# Antibody variants against a nucleotide-binding universal stress UspA family protein

The target, a UspA family protein from Alphaproteobacteria, had the sequence: MFRNILVSVDLEATFDWEKTFPTAVELAAQWSARLDVMTVIPDFGMSIVGQFFPRGYEQQMAHVVMERLRERADAALPAGMTVNHLVGEGNVYEAVLAMAEQRAVDLIVIGAHRPELRDYLLGPNAARVVRHATCSVLVVRHQ

The starting antibody Fv, numbered sequentially along each chain, was: VH: QVQLVQSGAEVKKPGASVKVSCKASGNIALFELIHWVRQAPGQGLEWMGYIVINFGYTKYNEKFKGKATMTSDTSASTAYMELSSLRSDDTAVYYCARQIGQRYSLRYWGQGTTVTVSS VL: DIVMTQSPSTLSASVGDRVTITCKASQSVRYKLAWYQQKPGKAPKLLISDADTLESGVPSRFSGSGSGTEFTLTISSLQPDDFATYFCQQYYGVIYTFGQGTKLEIK

This is the structural model for those sequences.
Amino acid sequence: MFRNILVSVDLEATFDWEKTFPTAVELAAQWSARLDVMTVIPDFGMSIVGQFFPRGYEQQMAHVVMERLRERADAALPAGMTVNHLVGEGNVYEAVLAMAEQRAVDLIVIGAHRPELRDYLLGPNAARVVRHATCSVLVVRHQ
Amino acid sequence: QVQLVQSGAEVKKPGASVKVSCKASGNIALFELIHWVRQAPGQGLEWMGYIVINFGYTKYNEKFKGKATMTSDTSASTAYMELSSLRSDDTAVYYCARQIGQRYSLRYWGQGTTVTVSS
Amino acid sequence: DIVMTQSPSTLSASVGDRVTITCKASQSVRYKLAWYQQKPGKAPKLLISDADTLESGVPSRFSGSGSGTEFTLTISSLQPDDFATYFCQQYYGVIYTFGQGTKLEIK
């Protein structure tokens, strides 16, 4: 039984919002688990950790990301269910693993599909998460 | 498919300025980073910095601060780089390039813009 | 800045040879290293990301290895199309840097 689920999503990937995130929501509901939803943005030097918003110009970009994450995730939740919204920065694989450790995650949920990598059975971020994670990983695929 | 199309070659005199454009097409992400890389004749590649097209946020290699100014036009999905106070050692091919998601390797490159600075 | 040093500067080899190009970083870049091929008058072409991940459409005779400070690009059986200059690039630091390049000449 998993109690602390982290799902990684690309804000602009249809697959993540149609398959990856709903899968994590369904599992969290079934197991009464804490659900964290995370997106990763390029490393702009903003020092974003969790729900922190640094000051200055970078705050505008961080705010847009967090607002969009909240909007997309909350619209997809069943009534009465909540999630924690997290923003990481830098490389997706590293940010996901670091967040999983920081938040004592016992299941990582990540999508296999990346649009730029149509030749791969498993996208490089998902493959590296599976290889290096110290907790269970669920890779969500088409079908 | 993402495609990057750059403006044409420029010949300039020392002291002038030049503005190079890079138009991106295809799937454009909210945080789309366009990198600029220069290559002087017979030389290697040198990373100059990037701009986030939709926000105008820039990060510069310190070597090019004051020389290069990066801007964007969000409605045209176009990044610009202006080089000021041109000297003969600014003669180079200037490439724009796009990274693949968050992996930071540069998969998509423009064709390059040759800037020649001569008296 | 993280300095990337390639060796050799120039390499002459025959079709069918196995060739190896080395890239050394002045400090650890972990696995965040790419290899590019560039032919005269053309933009660089990405060959390998993350030290060892072959990009789609790149021939399997190309391979990458290494981590930390030392990295290798290998061409297992050199073909005439492989005449080019090769660059490594790190993207671990805030400032990205390229190696000086290795010109591969076909005898």
């Amino acid at each position: 039984m998993f109690r602390n689920i982290l799902v990684s999503v690309d804000l602009e990937a249809t697959f993540d919002w149609e398959k990856t995130f709903p899968t994590a929501v369904e599992l969290a509901a079934q197991w009464s688990a804490r659900l964290d939803v995370m997106t990763v943005i390029p490393d702009f030097g903003m020092s974003i950790v969790g729900q922190f918003f640094p000051r200055g110009y970078e705050q505008q970009m961080a705010h847009v990301v967090m607002e969009r994450l909240r909007e997309r995730a909350d619209a997809a939740l069943p009534a009465g269910m909540t999630v924690n919204h997290l923003v990481g920065e830098g490389n997706v694989y590293e940010a996901v693993l670091a967040m999983a450790e920081q938040r004592a995650v016992d299941l990582i949920v990540i999508g296999a599909h990346r649009p730029e990598l149509r030749d791969y059975l498993l996208g490089p971020n998902a493959a590296r998460v599976v290889r290096h994670a110290t907790c269970s990983v669920l890779v969500v695929r088409h079908q | 498919q993402v495609q990057l199309v750059q403006s044409g070659a420029e010949v300039k005199k020392p002291g002038a300025s030049v503005k190079v454009s890079c138009k991106a097409s295809g799937n454009i992400a909210l945080f789309e980073l366009i990198h600029w890389v220069r290559q002087a004749p017979g030389q290697g590649l040198e990373w100059m910095g990037y701009i986030v097209i939709n926000f105008g946020y820039t990060k510069y290699n310190e070597k090019f601060k004051g020389k290069a100014t990066m801007t964007s036009d969000t409605s045209a999905s176009t990044a610009y780089m202006e080089l000021s106070s041109l000297r003969s050692d600014d003669t180079a091919v200037y490439y724009c390039a796009r990274q693949i998601g968050q992996r930071y390797s540069l998969r998509y490159w423009g064709q390059g813009t040759t800037v020649t600075v001569s008296s | 800045d993280i300095v990337m040093t390639q060796s050799p500067s120039t390499l002459s080899a025959s079709v069918g040879d196995r060739v190896t190009i080395t890239c050394k970083a002045s400090q650890s870049v972990r696995y965040k290293l790419a290899w590019y091929q560039q032919k005269p008058g053309k933009a660089p072409k990405l060959l390998i990301s993350d030290a060892d991940t072959l990009e789609s459409g790149v021939p399997s005779r190309f391979s990458g290895s290494g981590s930390g400070t030392e990295f290798t690009l290998t061409i297992s059986s050199l073909q005439p199309d492989d005449f080019a200059t090769y660059f490594c690039q790190q993207y671990y630091g805030v400032i990205y840097t390229f190696g000086q390049g290795t010109k591969l000449e076909i005898k």

All structures and binding effects described here were computed, not measured.

## The heavy-chain loops and their light-chain neighbours

The first variant carried valine in place of H:Leu33 and aspartate in place of H:Arg103 (H: and L: mark the heavy and light chains; target residues have no prefix). The leucine had rested against Phe44, while the arginine had no stable partner. The pair was notable for leaving predicted binding about the same. Valine still reached Phe44 and aspartate remained unengaged, which probably explained the tolerance. The starting design stayed as the parent.

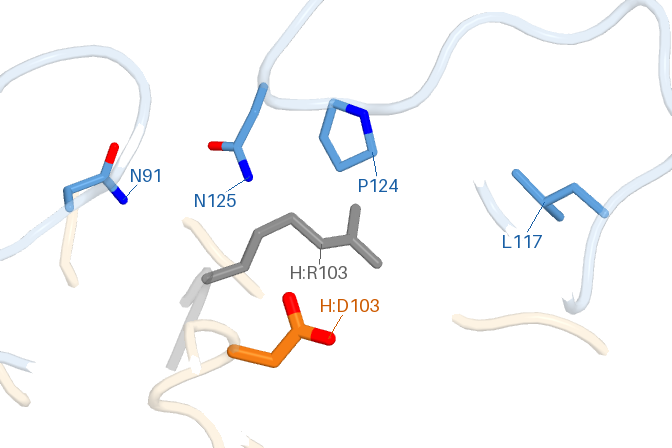
Aspartate (orange) in place of H:Arg103 (gray), with target residues Asn91, Leu117, Pro124 and Asn125 in blue. In every panel, a dashed line is a polar contact in that particular model; the description keeps to bonds found in a majority of the models.

Tyrosine in place of H:Gln102 came with asparagine in place of L:Ser56. The glutamine had hydrogen-bonded to the Val40 backbone and touched Ile41 and Val92; the serine had bonded to Asp119. The model suggested lower affinity than the parent's. No reliable pose emerged, so neither replacement could be singled out.

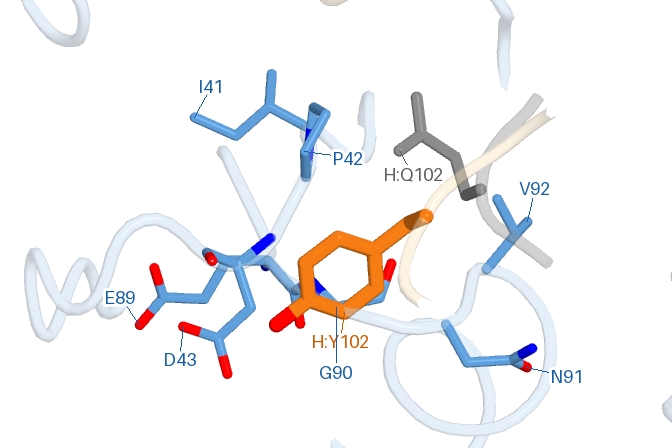
Tyrosine in place of H:Gln102, overlaid on the parent's pose near Ile41, Pro42, Gly90 and Val92.

Leucine in place of H:Tyr57 removed a side chain that had hydrogen-bonded to the Phe44 backbone and lain against Phe44, Glu58, Met61 and the target's own Tyr57. In short, predicted binding was worse. The complex could not be modelled with confidence, but branched leucine may have fitted poorly where a flat ring had been.

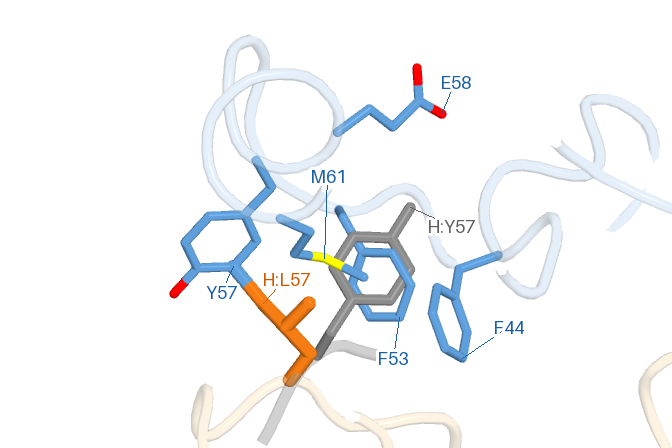
Leucine in place of H:Tyr57, beside target residues Phe44, Tyr57, Glu58 and Met61.

Tryptophan in place of H:Phe31 was combined with arginine in place of H:Tyr57. The phenylalanine had occupied a hydrophobic patch of Ile41, Pro42, Phe44, Met61 and Val65, partly shared with the tyrosine. This variant was of interest because it impaired predicted binding. Its pose was uncertain, leaving crowding by tryptophan and a charge among nonpolar residues as possible causes.

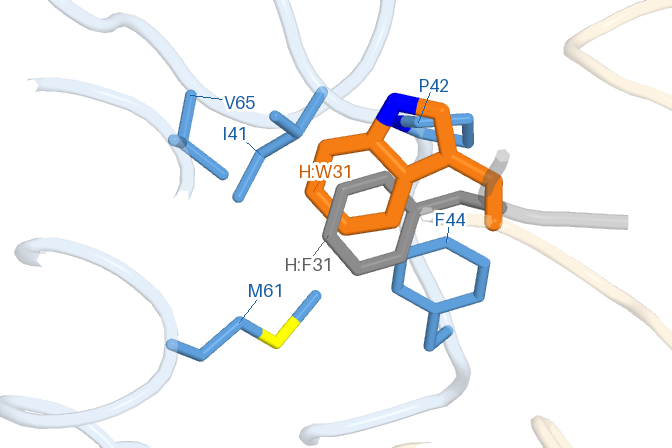
Tryptophan in place of H:Phe31, with Ile41, Pro42, Phe44, Met61 and Val65.

Alanine in place of H:Tyr57 took the ring away from Phe44 and Met61, and was paired with leucine in place of the unengaged H:Arg103. The model left affinity about where it was, and the parent was kept. In a shifted pose, alanine still touched the target's Phe44 and Tyr57, while leucine met Tyr93 and Pro124. The ring thus seemed dispensable here, perhaps because alanine fitted easily or because the new leucine compensated.

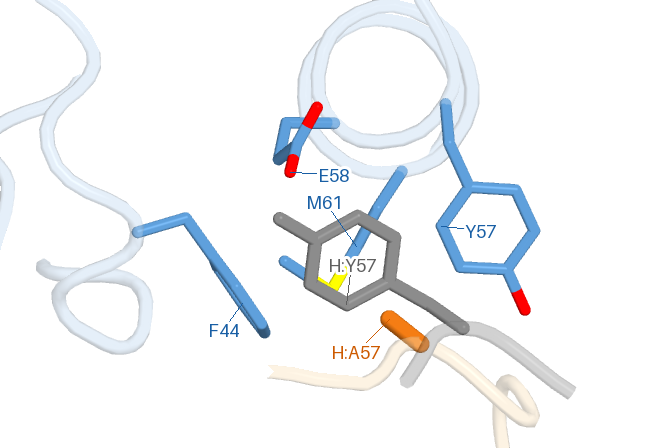
Alanine in place of H:Tyr57, facing target residues Phe44, Tyr57, Glu58 and Met61.

Arginine in place of H:Tyr57, beside Phe44, was next combined with lysine in place of L:Arg30, a salt-bridge partner of Glu94. The prediction, briefly, was weaker binding. There was no dependable structure, but lysine preserved the charge, so suspicion fell on H:Arg57, shared with an earlier unfavorable variant though never tested alone.

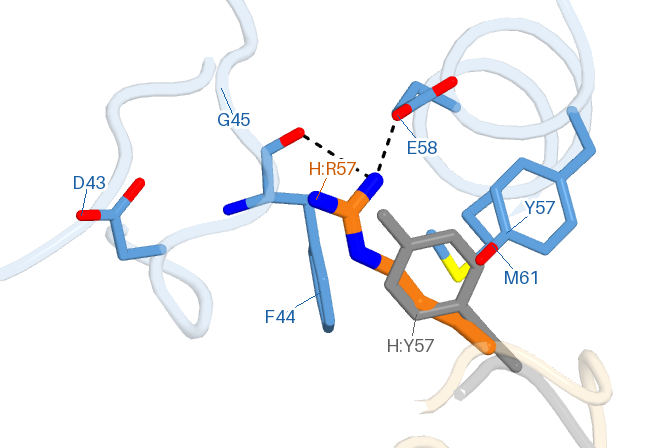
Arginine in place of H:Tyr57, near Asp43, Phe44, Glu58 and Met61.

Tryptophan in place of H:Phe31, on the hydrophobic patch, was joined by glutamate in place of H:Gln102, the partner of the Val40 backbone. The combination merited attention because computed binding weakened. The binding mode was unresolved. Tryptophan may have been too large, or glutamate may have suffered from lacking glutamine's hydrogen-bond donor.

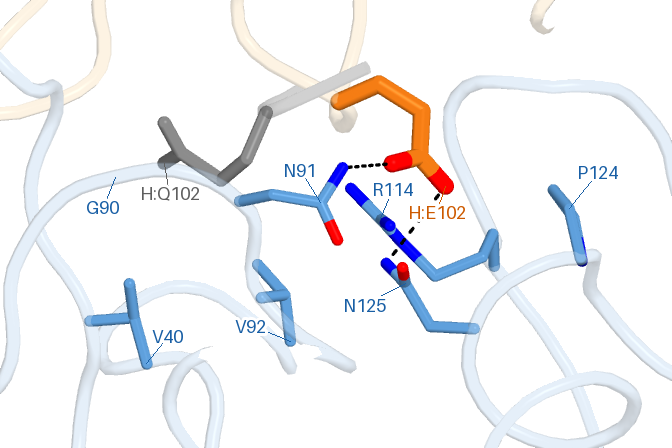
Glutamate in place of H:Gln102, with Val40, Val92, Arg114 and Asn125.

Glutamine in place of H:Leu33, against Phe44, accompanied phenylalanine in place of H:Tyr104, which had covered Pro42 and Gly90 and hydrogen-bonded to the backbones of Asp43 and Gly90. The model indicated reduced affinity and offered no trustworthy pose. Either a polar group beside Phe44 or the missing hydroxyl could have been responsible.

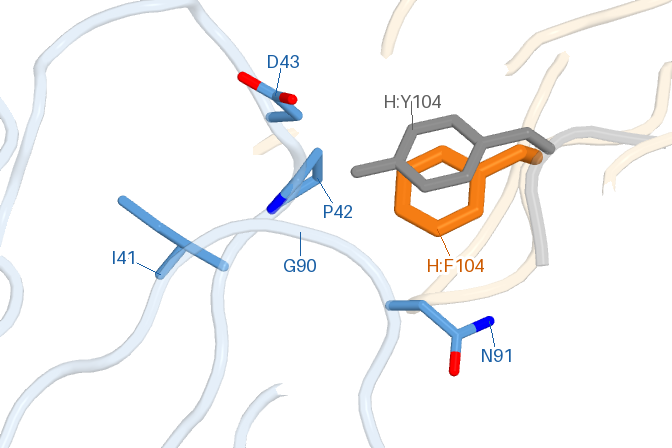
Phenylalanine in place of H:Tyr104, beside Pro42, Asp43 and Gly90.

## The hydrophobic patch and the Glu94 region

Leucine in place of H:Phe31 was a single replacement on the patch of Ile41, Pro42, Phe44, Met61 and Val65. In brief, binding was expected to improve, and this variant became the parent. Leucine kept these contacts except Phe44, while H:Leu30 moved from Arg68 to Val65 and H:Val52 reached Met61. A smaller hydrophobic side chain plausibly let its neighbours settle against the target helix.

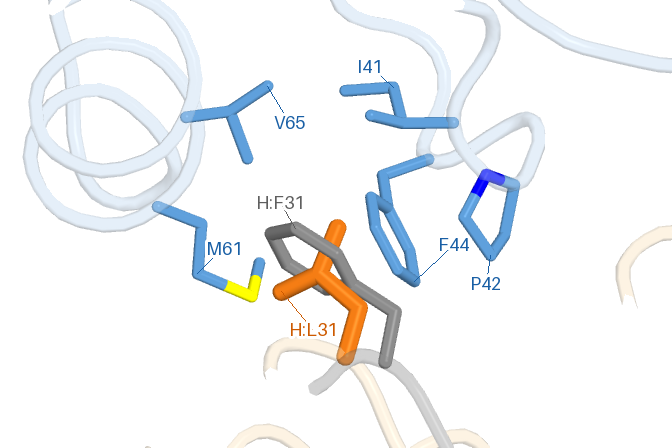
Leucine in place of H:Phe31, among Ile41, Pro42, Phe44, Met61 and Val65.

Serines in place of L:Arg30 and L:Lys32 changed residues that had each formed a salt bridge with Glu94. The pair was instructive because it greatly improved predicted binding, and it was carried forward. L:Ser30 hydrogen-bonded to Tyr93 and Glu94, and L:Ser32 to Asn91. The pose shifted, bringing H:Ala29 onto Glu12 and H:Leu30 back onto Arg68. Short polar side chains may have fitted more closely than long, flexible charged ones, although their separate contributions were unknown.

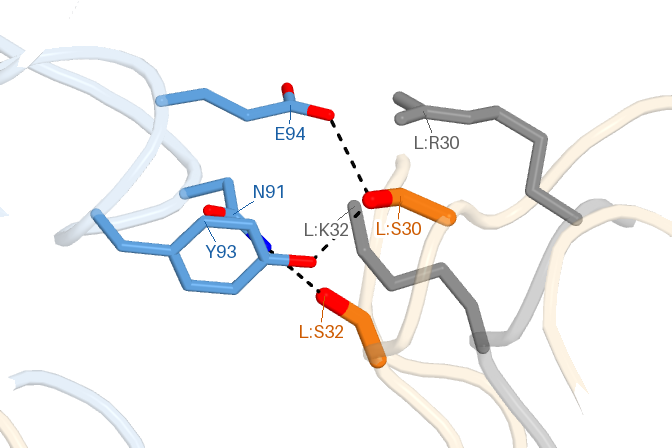
Serines in place of L:Arg30 and L:Lys32, with Asn91, Tyr93 and Glu94.

## The Pro42 loop and the adjoining helix

Aspartate in place of H:Tyr104 came with tyrosine in place of L:Val94, which had touched Asp43. In this parent, H:Tyr104 bonded to the Ile41 and Gly90 backbones and lay against Pro42, Gly90 and Val92. Modelled affinity fell. Aspartate held no lasting contact, whereas the new tyrosine spread across Asp43, Phe44 and Gly45, suggesting that the loss arose on the heavy chain.

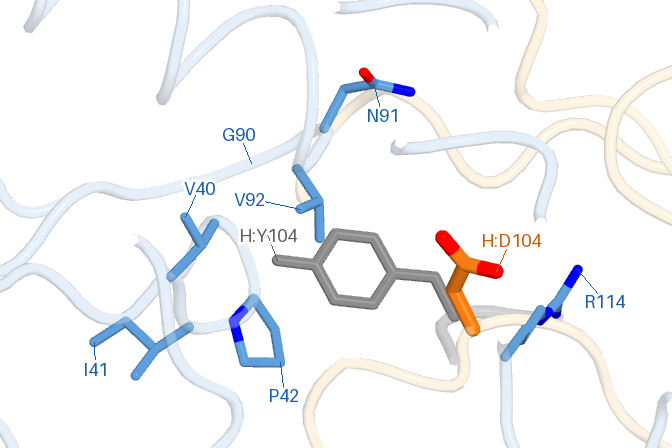
Aspartate in place of H:Tyr104, near Ile41, Pro42, Gly90 and Val92.

Phenylalanine in place of H:Gln99, which had only grazed Pro42, was paired with glycine in place of L:Val94, against Asp43. Put simply, predicted binding was better, and the variant became the parent. Phenylalanine rested on Pro42, while glycine nearly lost Asp43. Further along CDR-H3, H:Gln102 gained a backbone hydrogen bond with Asn125 and H:Arg103 met Pro124. The loop may have been better seated, though neither replacement was tested separately.

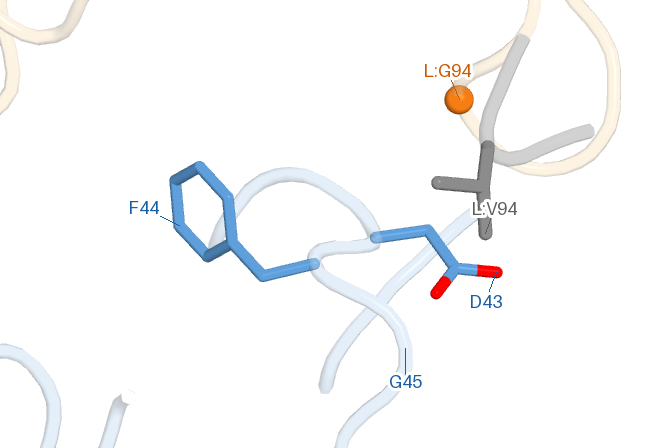
Glycine in place of L:Val94, beside Asp43, Phe44 and Gly45.

Glutamate in place of H:Leu30 accompanied isoleucine in place of H:Phe55. The leucine had lain along Val64, Val65 and Arg68, and the phenylalanine along Gln60, Met61 and Val64. The variant deserved notice because it severely impaired predicted binding. Glutamate formed a salt bridge with Arg68 but left both valines, and isoleucine also lost Val64. The new charge pair apparently could not make up for reduced hydrophobic cover of the helix.

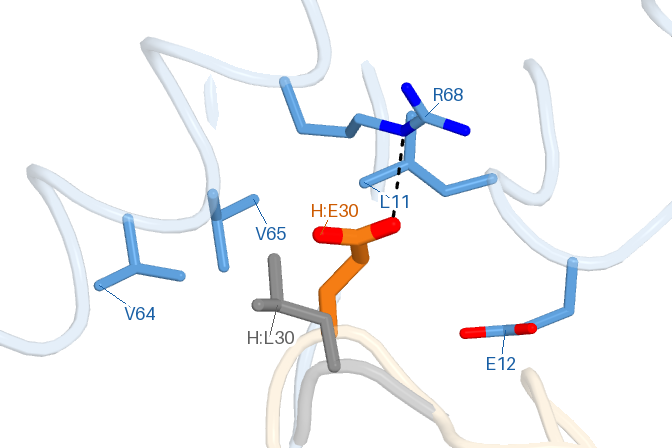
Glutamate in place of H:Leu30, with Leu11, Glu12, Val64, Val65 and Arg68.

Methionine in place of H:Tyr104 changed only the residue that covered Pro42 and Gly90 and bonded to the Ile41 and Gly90 backbones. The model placed affinity below the parent's. Methionine retained only Pro42, while H:Phe99 lost Pro42 and H:Gln102 lost Asn125. Tyrosine's ring and hydroxyl probably anchored the loop, consistent with the phenylalanine and aspartate variants.

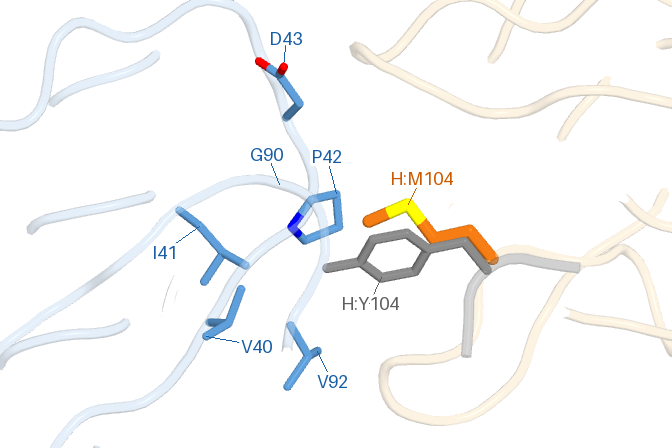
Methionine in place of H:Tyr104, near Ile41, Pro42, Asp43 and Gly90.

## The interface as a whole

The best design carried H:Leu31, H:Phe99, L:Ser30, L:Ser32 and L:Gly94. It was predicted to bind far better than the start, through a confidently modelled interface.

Its sequence was: VH: QVQLVQSGAEVKKPGASVKVSCKASGNIALLELIHWVRQAPGQGLEWMGYIVINFGYTKYNEKFKGKATMTSDTSASTAYMELSSLRSDDTAVYYCARFIGQRYSLRYWGQGTTVTVSS VL: DIVMTQSPSTLSASVGDRVTITCKASQSVSYSLAWYQQKPGKAPKLLISDADTLESGVPSRFSGSGSGTEFTLTISSLQPDDFATYFCQQYYGGIYTFGQGTKLEIK

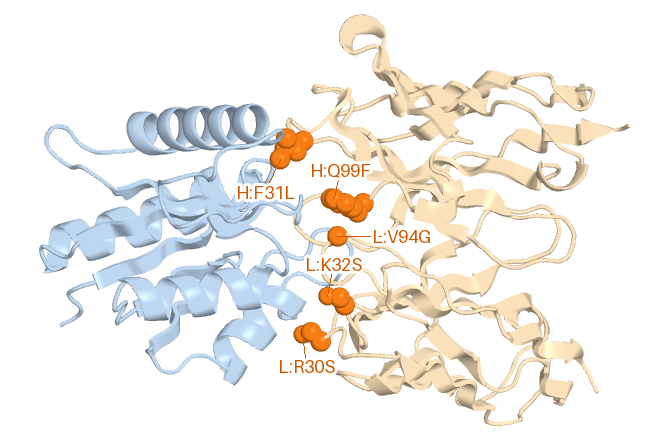
The final complex, with the target pale blue, the binder pale orange and side chains that differ from the start as orange spheres.

The predictions favored hydrophobic cover from Ile41 to Phe44 and along the Met61 to Val65 face of the helix, supplied chiefly by H:Leu30, H:Leu31 and H:Phe55, with leucine preferred to phenylalanine at H:31. They also favored hydrogen-bond donors to the target backbone, most clearly H:Tyr104 and probably H:Gln102. Serines at L:30 and L:32 together suited Asn91, Tyr93 and Glu94, and H:Phe99 with L:Gly94 was likewise supported as a pair.

The clearest changes to avoid were methionine at H:104 and leucine at H:57. Paired replacements also cautioned against other substitutes for H:Tyr104, tryptophan at H:31, arginine at H:57, and glutamate at H:30 with isoleucine at H:55. Across these variants, the predictions favored close nonpolar fit and well-placed hydrogen bonds over salt bridges to Glu94 or Arg68.